# Mutating a minibinder against Clostridium glutaredoxin

The target was glutaredoxin from Clostridium.

Target sequence: MKIYGSNVCPSTLKAIEELKEKNISFDYRDFCQDIKALKEFVAIRDENSLFDDVKDEKRIGIPCFILDNGVITLDKNRAIEESMKNR

Starting binder sequence: SFEAANAQFKEFLKKQGLSEKELEMALKLFRMFYNNFGGVEEQKDLDILMRATVLLARQVVNQ

Predicted starting complex, target first:
Amino acid sequence: MKIYGSNVCPSTLKAIEELKEKNISFDYRDFCQDIKALKEFVAIRDENSLFDDVKDEKRIGIPCFILDNGVITLDKNRAIEESMKNR
Amino acid sequence: SFEAANAQFKEFLKKQGLSEKELEMALKLFRMFYNNFGGVEEQKDLDILMRATVLLARQVVNQ
Repeated sequence: MKIYGSNVCPSTLKAIEELKEKNISFDYRDFCQDIKALKEFVAIRDENSLFDDVKDEKRIGIPCFILDNGVITLDKNRAIEESMKNR
Repeated sequence: SFEAANAQFKEFLKKQGLSEKELEMALKLFRMFYNNFGGVEEQKDLDILMRATVLLARQVVNQ
């Protein structure tokens, strides 16, 4: 699982803590620390209609989860459920 | 330089209609981003940073 977010976002930090508690493997990309991560996230956000409501509400859309099967979701619980199904 | 980039960001912020709290957060986050990245040399990257900083500031303040 890959996660785009920022350490200034409480929801991002909470999601990471829960994943660690459940021993779910993830690759966290903090775009406040790395411009490449920021550019990657913006490209994903621009390409996916998943973010249409987020854009209308003028929110950035983090944490953003990219599952090992390629599914992109903003739903932490879905990301956790799908990761626990993966081998 | 940070000073030139920050001046450009302040001009960008005038167009965004931010509250005072959002404006303060945006300026703080922009400095943090710029320092963490070790500067931003290309205008296209600076434009991305400026847009993302406003969105993040709005989310942080309004969460």

All structures and mutational effects described here were computed, and none was measured by experiment.

## Trial 1: I48T

The binding outlook for I48T was likely negative. Ile48, in the binder's third helix, rested against Leu38 and Val42 on a helix of the target, and threonine reached the same residues. Threonine keeps the branched shape but is smaller and carries a hydroxyl, so it probably made a poorer cover for this hydrophobic patch. The starting design remained the incumbent.

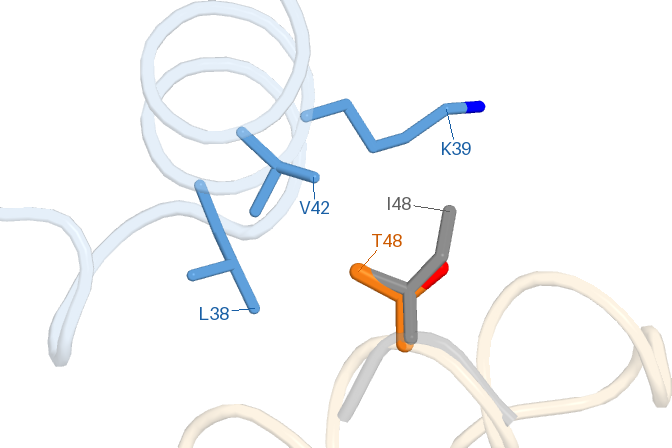
I48T beside target Leu38, Lys39 and Val42, with the old side chain in gray, the new one in orange and the target's residues in blue. Each close-up shows one of several predicted models, with close polar atoms joined by dashes; the text goes by what most predictions agree on, which may be fewer bonds.

## Trial 2: A52Y/L56F

Variant A52Y/L56F showed a large predicted loss in affinity. Both positions lie on the binding face of helix 3, where Ala52 had met target Leu38 and Leu56 had met target Val8 and Ile60. With the aromatic rings in place, the binder could not be positioned reliably on the target. Crowding is a plausible cause, although the pair did not reveal which mutation was responsible. Neither was kept.

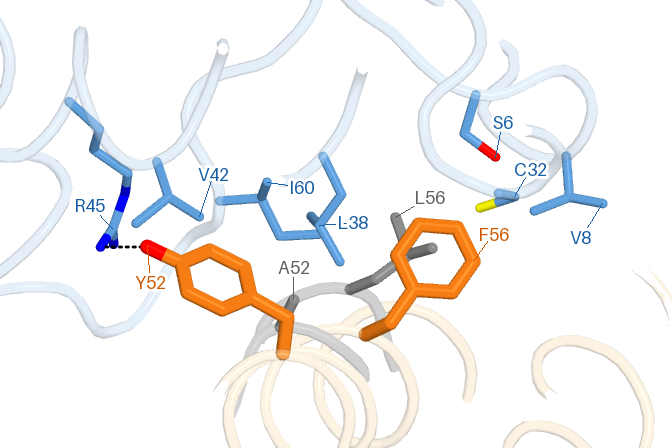
A52Y/L56F with nearby target residues, including Val8, Leu38, Val42 and Ile60.

## Trial 3: N6E

The N6E change left the binder's predicted affinity about where it was. Position 6 is in helix 1, and neither asparagine nor glutamate made a lasting contact with the target. The new negative charge apparently had nothing across the interface to attract or repel, and the incumbent stood.

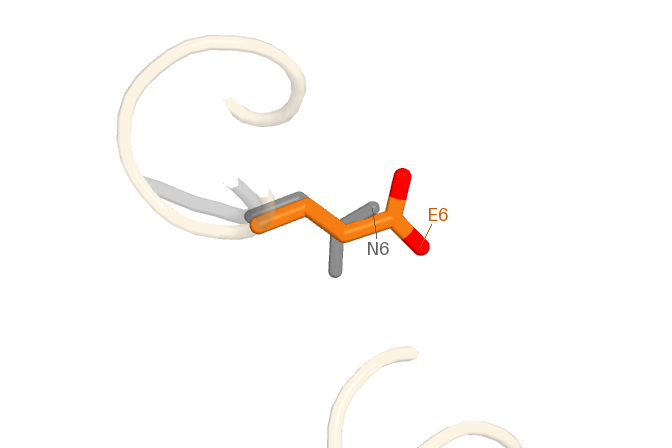
N6E, with no target residue close enough to be drawn.

## Trial 4: N36L/D45Q

For N36L/D45Q, the binding outlook was strongly negative. Asn36, in binder helix 2, had hydrogen-bonded to the backbone of target Cys32 and leaned on Gln33. Asp45, in helix 3, had lain against target Ile35 and formed a salt bridge with Lys39. Leucine cannot make a side-chain hydrogen bond, and glutamine lacks the charge for a salt bridge. The variant had no trustworthy binding pose, so the damage could not be traced to either position, and it was discarded.

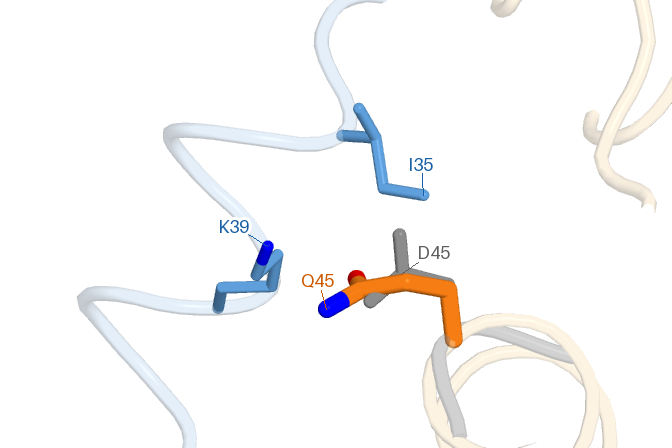
D45Q near target Ile35 and Lys39, with the variant laid onto the earlier design's pose.

## Trial 5: F37M

Set against the target, variant F37M gave essentially no change in computed affinity. The ring of Phe37, in binder helix 2, had spread across target Cys32, Gln33, Asp34, Ile35 and Leu38, whereas methionine touched only Cys32 and Ile35. Binder Met32 also lost touch with target Val8, and binder Asn36 lost its hydrogen bond to Cys32, while binder Leu49 picked up target Leu38. That new hydrophobic contact may have offset some of the losses. The incumbent kept its phenylalanine.

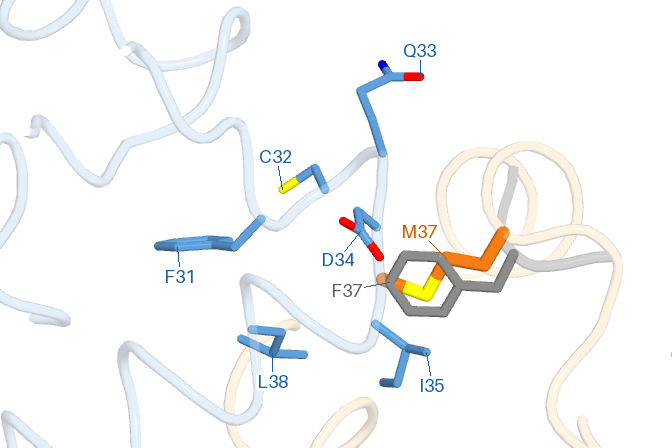
F37M against the target stretch from Phe31 to Ile35, together with Leu38.

## Trial 6: R51Y

R51Y decreased the binder's predicted affinity. Arg51, in helix 3, only grazed target Val42, and the tyrosine only grazed target Arg45, so the contacts did not explain the loss. Target Asp46 is nearby, and removing a positive charge may have cost some longer-range attraction, but that is conjecture. Arg51 stayed.

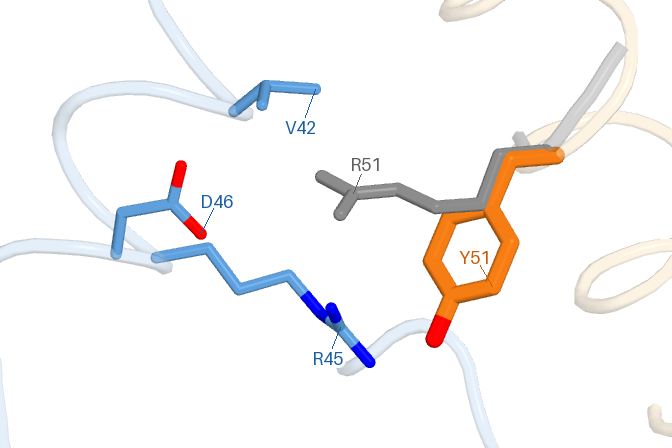
R51Y near target Val42, Arg45 and Asp46.

## Trial 7: F37Y

The outlook for binding with F37Y was likely positive. Like the phenylalanine, binder Tyr37 lay along target Gln33, Asp34 and Ile35, although the contacts with Cys32 and Leu38 dropped out in this model. What it added was a hydrogen bond to the backbone of target Phe31. The hydroxyl most likely accounted for the gain, giving an exposed piece of loop backbone a partner while the ring stayed much the same size. F37Y became the incumbent.

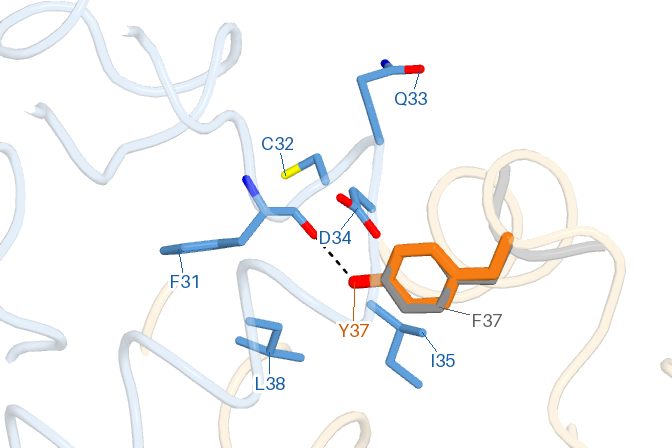
F37Y among target Phe31, Cys32, Gln33, Asp34, Ile35 and Leu38.

## Trial 8: L56F/Q59Y

Variant L56F/Q59Y suffered a steep fall in modelled affinity. In the incumbent's helix 3, Leu56 sat against target Val8 and Ile60, and Gln59 hydrogen-bonded to the backbone of target Ile60 and Ile62. After the mutations, no dependable pose emerged. A tyrosine would struggle to reproduce the bonds of a slim glutamine amide, and phenylalanine may have been too bulky at 56. L56F had now appeared in both this pair and the one in trial 2, which made it a suspect without isolating it. The incumbent was unchanged.

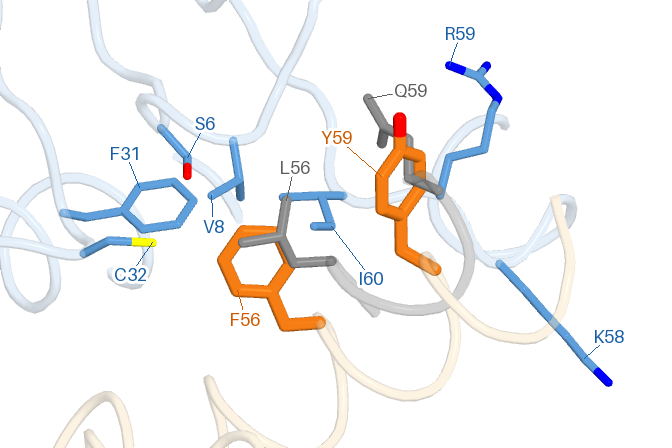
L56F/Q59Y with surrounding target residues, including Val8, Phe31, Lys58, Arg59 and Ile60.

## Trial 9: V60I/Q63M

Together, V60I/Q63M did not appreciably alter the binder's expected affinity. Isoleucine at position 60, late in helix 3, kept valine's contact with target Val8 and found no new partner. At the binder's C-terminus, Gln63 had skimmed target Cys9, Pro10 and Ser11, and methionine skimmed only Ser11. The extra hydrophobic surface seemed to have little to bury itself against, and neither mutation was carried forward.

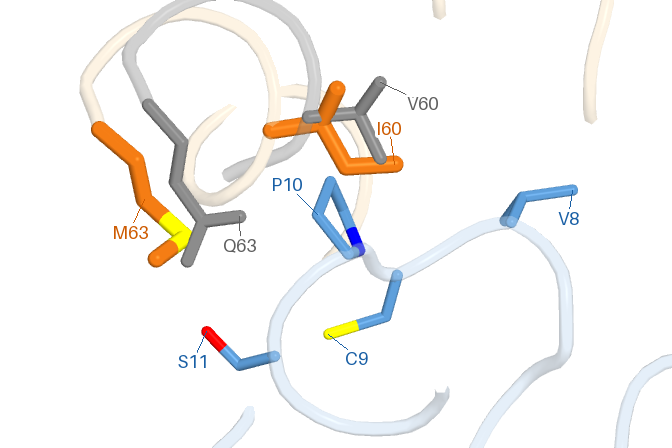
V60I/Q63M beside target Val8, Cys9, Pro10 and Ser11.

## Trial 10: N36A

With N36A, the binding outlook was sharply negative. Binder Asn36 had supplied a hydrogen bond to the backbone of target Cys32 and a contact with Gln33, and alanine scarcely reached either. Farther away, binder Val60 came off target Val8, suggesting a shift in how the whole binder sat. The hydrogen bond alone was an unlikely explanation, since F37M had lost it at no evident cost. A lone methyl group may simply have left this edge of the interface too bare. Asn36 was retained.

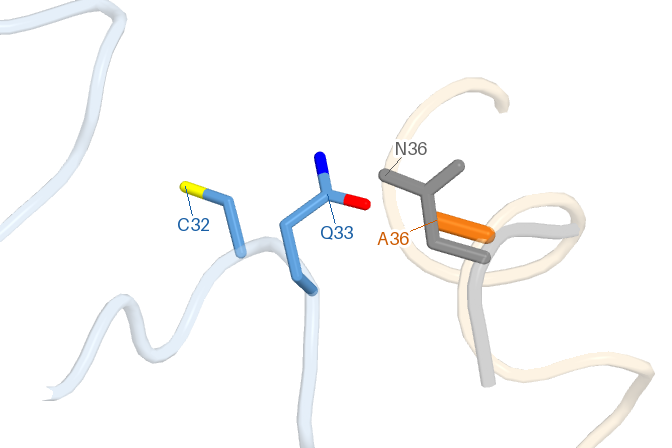
N36A opposite target Cys32 and Gln33.

## Trial 11: F33M

Variant F33M registered a predicted gain in affinity. Phe33, in binder helix 2, had pressed against target Cys32, and methionine did the same. The only new contact was elsewhere, between binder Leu56 and target Ser6. A flexible side chain may have let the helices settle more comfortably than the rigid ring did, though the contacts offered little evidence for a mechanism. F33M joined F37Y in the incumbent.

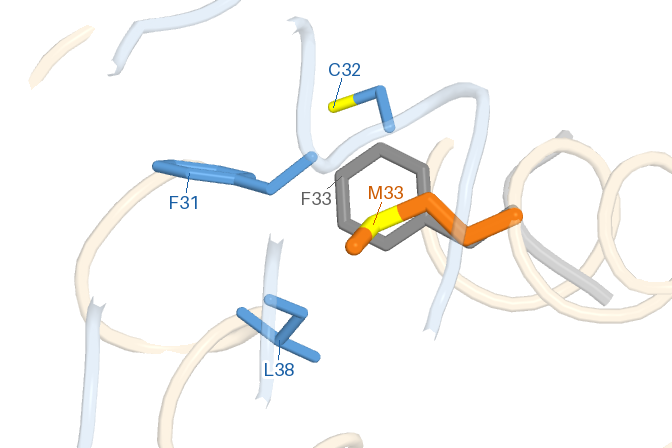
F33M near target Phe31, Cys32 and Leu38.

## Trial 12: Y37W

The Y37W change greatly reduced the binder's computed affinity. In the incumbent, Tyr37 hydrogen-bonded to the backbone of target Phe31 and touched Gln33, Asp34, Ile35 and Leu38. Tryptophan kept every one of these interactions, so the contacts did not account for the result. The larger indole may have fitted only under strain at a site that had accepted phenylalanine, methionine and tyrosine. Tyr37 stayed.

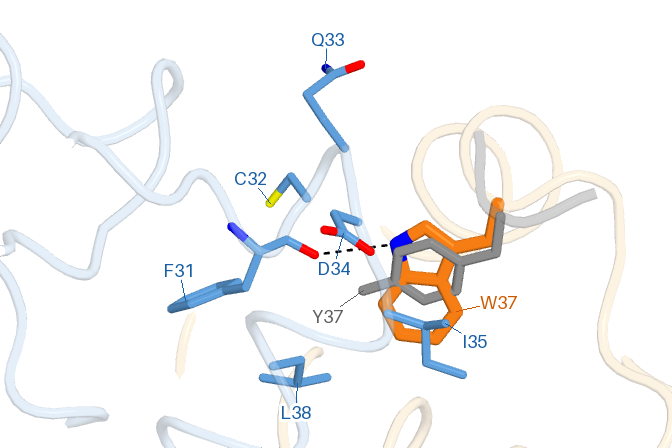
Y37W alongside target residues Phe31 through Ile35 and Leu38.

## Trial 13: N36K

The binding outlook for N36K was likely neutral. Lysine gave up binder Asn36's hydrogen bond to the Cys32 backbone and only brushed target Cys32 and Gln33. These were much the same contacts that alanine had made, with a very different result, which again argued that the hydrogen bond was dispensable. Lysine's length or polarity may have supplied something alanine lacked, but the contacts did not show what. The incumbent kept asparagine.

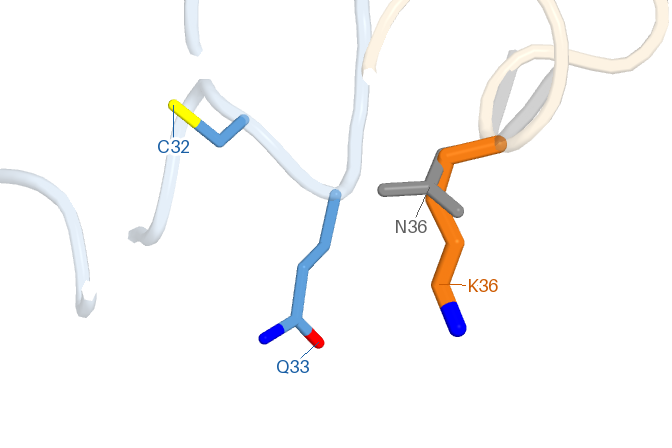
N36K next to target Cys32 and Gln33.

## Trial 14: A52I

Variant A52I came out about level with the incumbent in predicted affinity. Binder Ala52 had touched only target Leu38, and isoleucine extended to Phe31 and Val42 as well. Meanwhile, binder Leu56 lost its contact with target Ser6. There appeared to be room for a larger aliphatic side chain, but filling it may have nudged helix 3 enough to cancel the benefit. The mutation was not adopted.

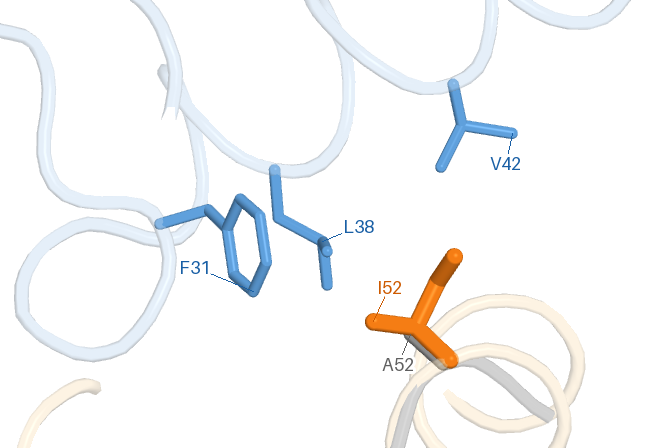
A52I facing target Phe31, Leu38 and Val42.

## Trial 15: Y37R/A52I

Introducing Y37R/A52I lowered the binder's expected affinity by a wide margin. Ile52 again reached target Phe31, Leu38 and Val42, and now Ile60 too. Arg37, however, kept only Ile35 from tyrosine's footprint and lost the hydrogen bond to the Phe31 backbone. Its neighbors in helix 2 also let go: Met32 left target Cys32, and Asn36 lost both its hydrogen bond and its contact with target Gln33. Because A52I alone had been neutral in the same incumbent, arginine was the likely cause, its charge being poorly suited to a partly hydrophobic site. The pair was dropped.

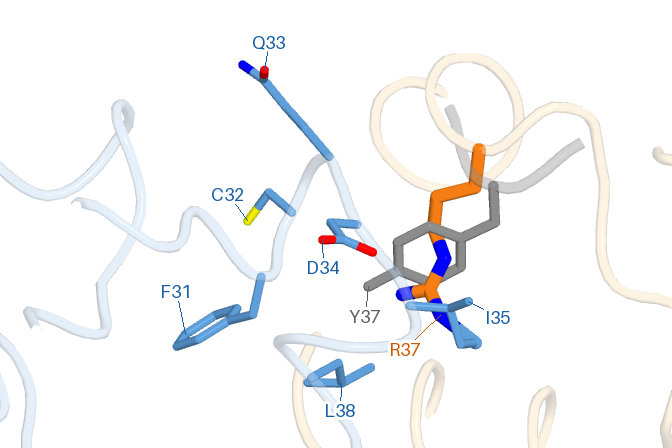
Y37R with target Phe31, Cys32, Gln33, Asp34, Ile35 and Leu38.

## Trial 16: L55A/Q63S

For L55A/Q63S, the binding outlook was likely positive. Leu55, in binder helix 3, had touched target Lys58 and Ile60, and alanine kept only Ile60. Binder Gln63 had just reached target Pro10, while serine made no persistent contact. Elsewhere, binder Gln59 gained a contact with target Arg59, and binder Leu56 lost the one with target Ser6. Trimming position 55 may have let the helix nestle against the target loop around Arg59, but neither mutation was tried alone, so the credit belonged to the pair. This variant became the incumbent.

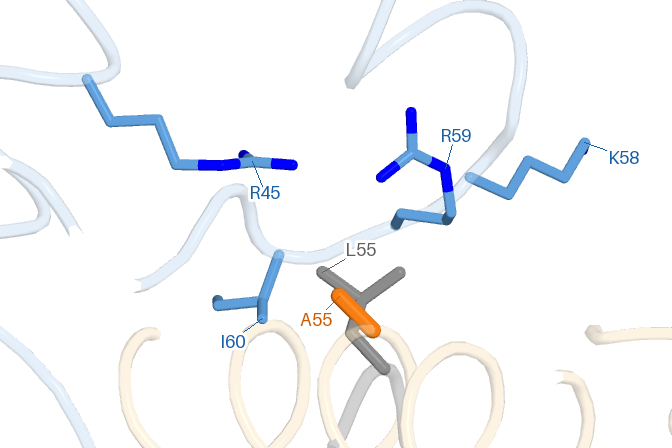
L55A near target Arg45, Lys58, Arg59 and Ile60.

## The resulting design

The best design of the run was F33M/F37Y/L55A/Q63S. It was predicted to bind far better than the starting binder, and its interface was modelled with confidence.

Final binder sequence: SFEAANAQFKEFLKKQGLSEKELEMALKLFRMMYNNYGGVEEQKDLDILMRATVALARQVVNS

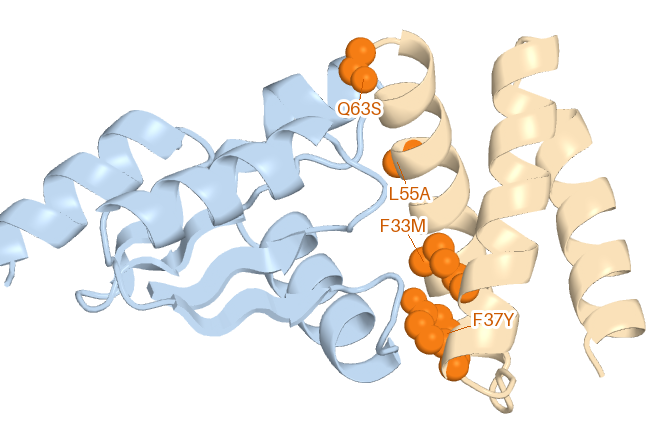
The whole final complex, with the target in pale blue, the binder in pale orange and the side chains that differ from the start as orange spheres.

## What this target wants from a binder

The predictions favored a binder whose second and third helices covered the target's hydrophobic side chains and offered polar groups to its loop backbone. Along helix 2, Leu29 and Met32 covered target Val8, while Met32 and Met33 met target Cys32, with methionine preferred to phenylalanine at 33. Position 37 did best with tyrosine, whose ring lay over target Gln33 to Ile35 and Leu38 and whose hydroxyl could reach the Phe31 backbone. Position 36 accepted asparagine or lysine, both polar and longer than alanine.

Along helix 3, the models favored aliphatic side chains: Ile48, Leu49 and Ala52 over the target's Leu38 and Val42 patch, Leu56 against target Val8 and Phe31, and Val60 against Val8. Isoleucine at 52 was tolerated without benefit, and alanine at 55 was favored in company with serine at 63. On either side of this patch, binder Asp45 paired with target Lys39, and binder Gln59 hydrogen-bonded to the backbone of target Ile60, Gly61 and Ile62. Both look worth keeping, although each was changed only as part of a pair. Binder Arg58 sat close to the like charge of target Lys58 and was never varied.

The predictions argued against tryptophan and probably arginine at 37, alanine at 36, threonine at 48 and tyrosine in place of Arg51. They also disfavored N36L/D45Q and the paired aromatic mutations at 52 and 56 or at 56 and 59. Overall, they favored side chains of modest size with well-placed polar groups over added bulk.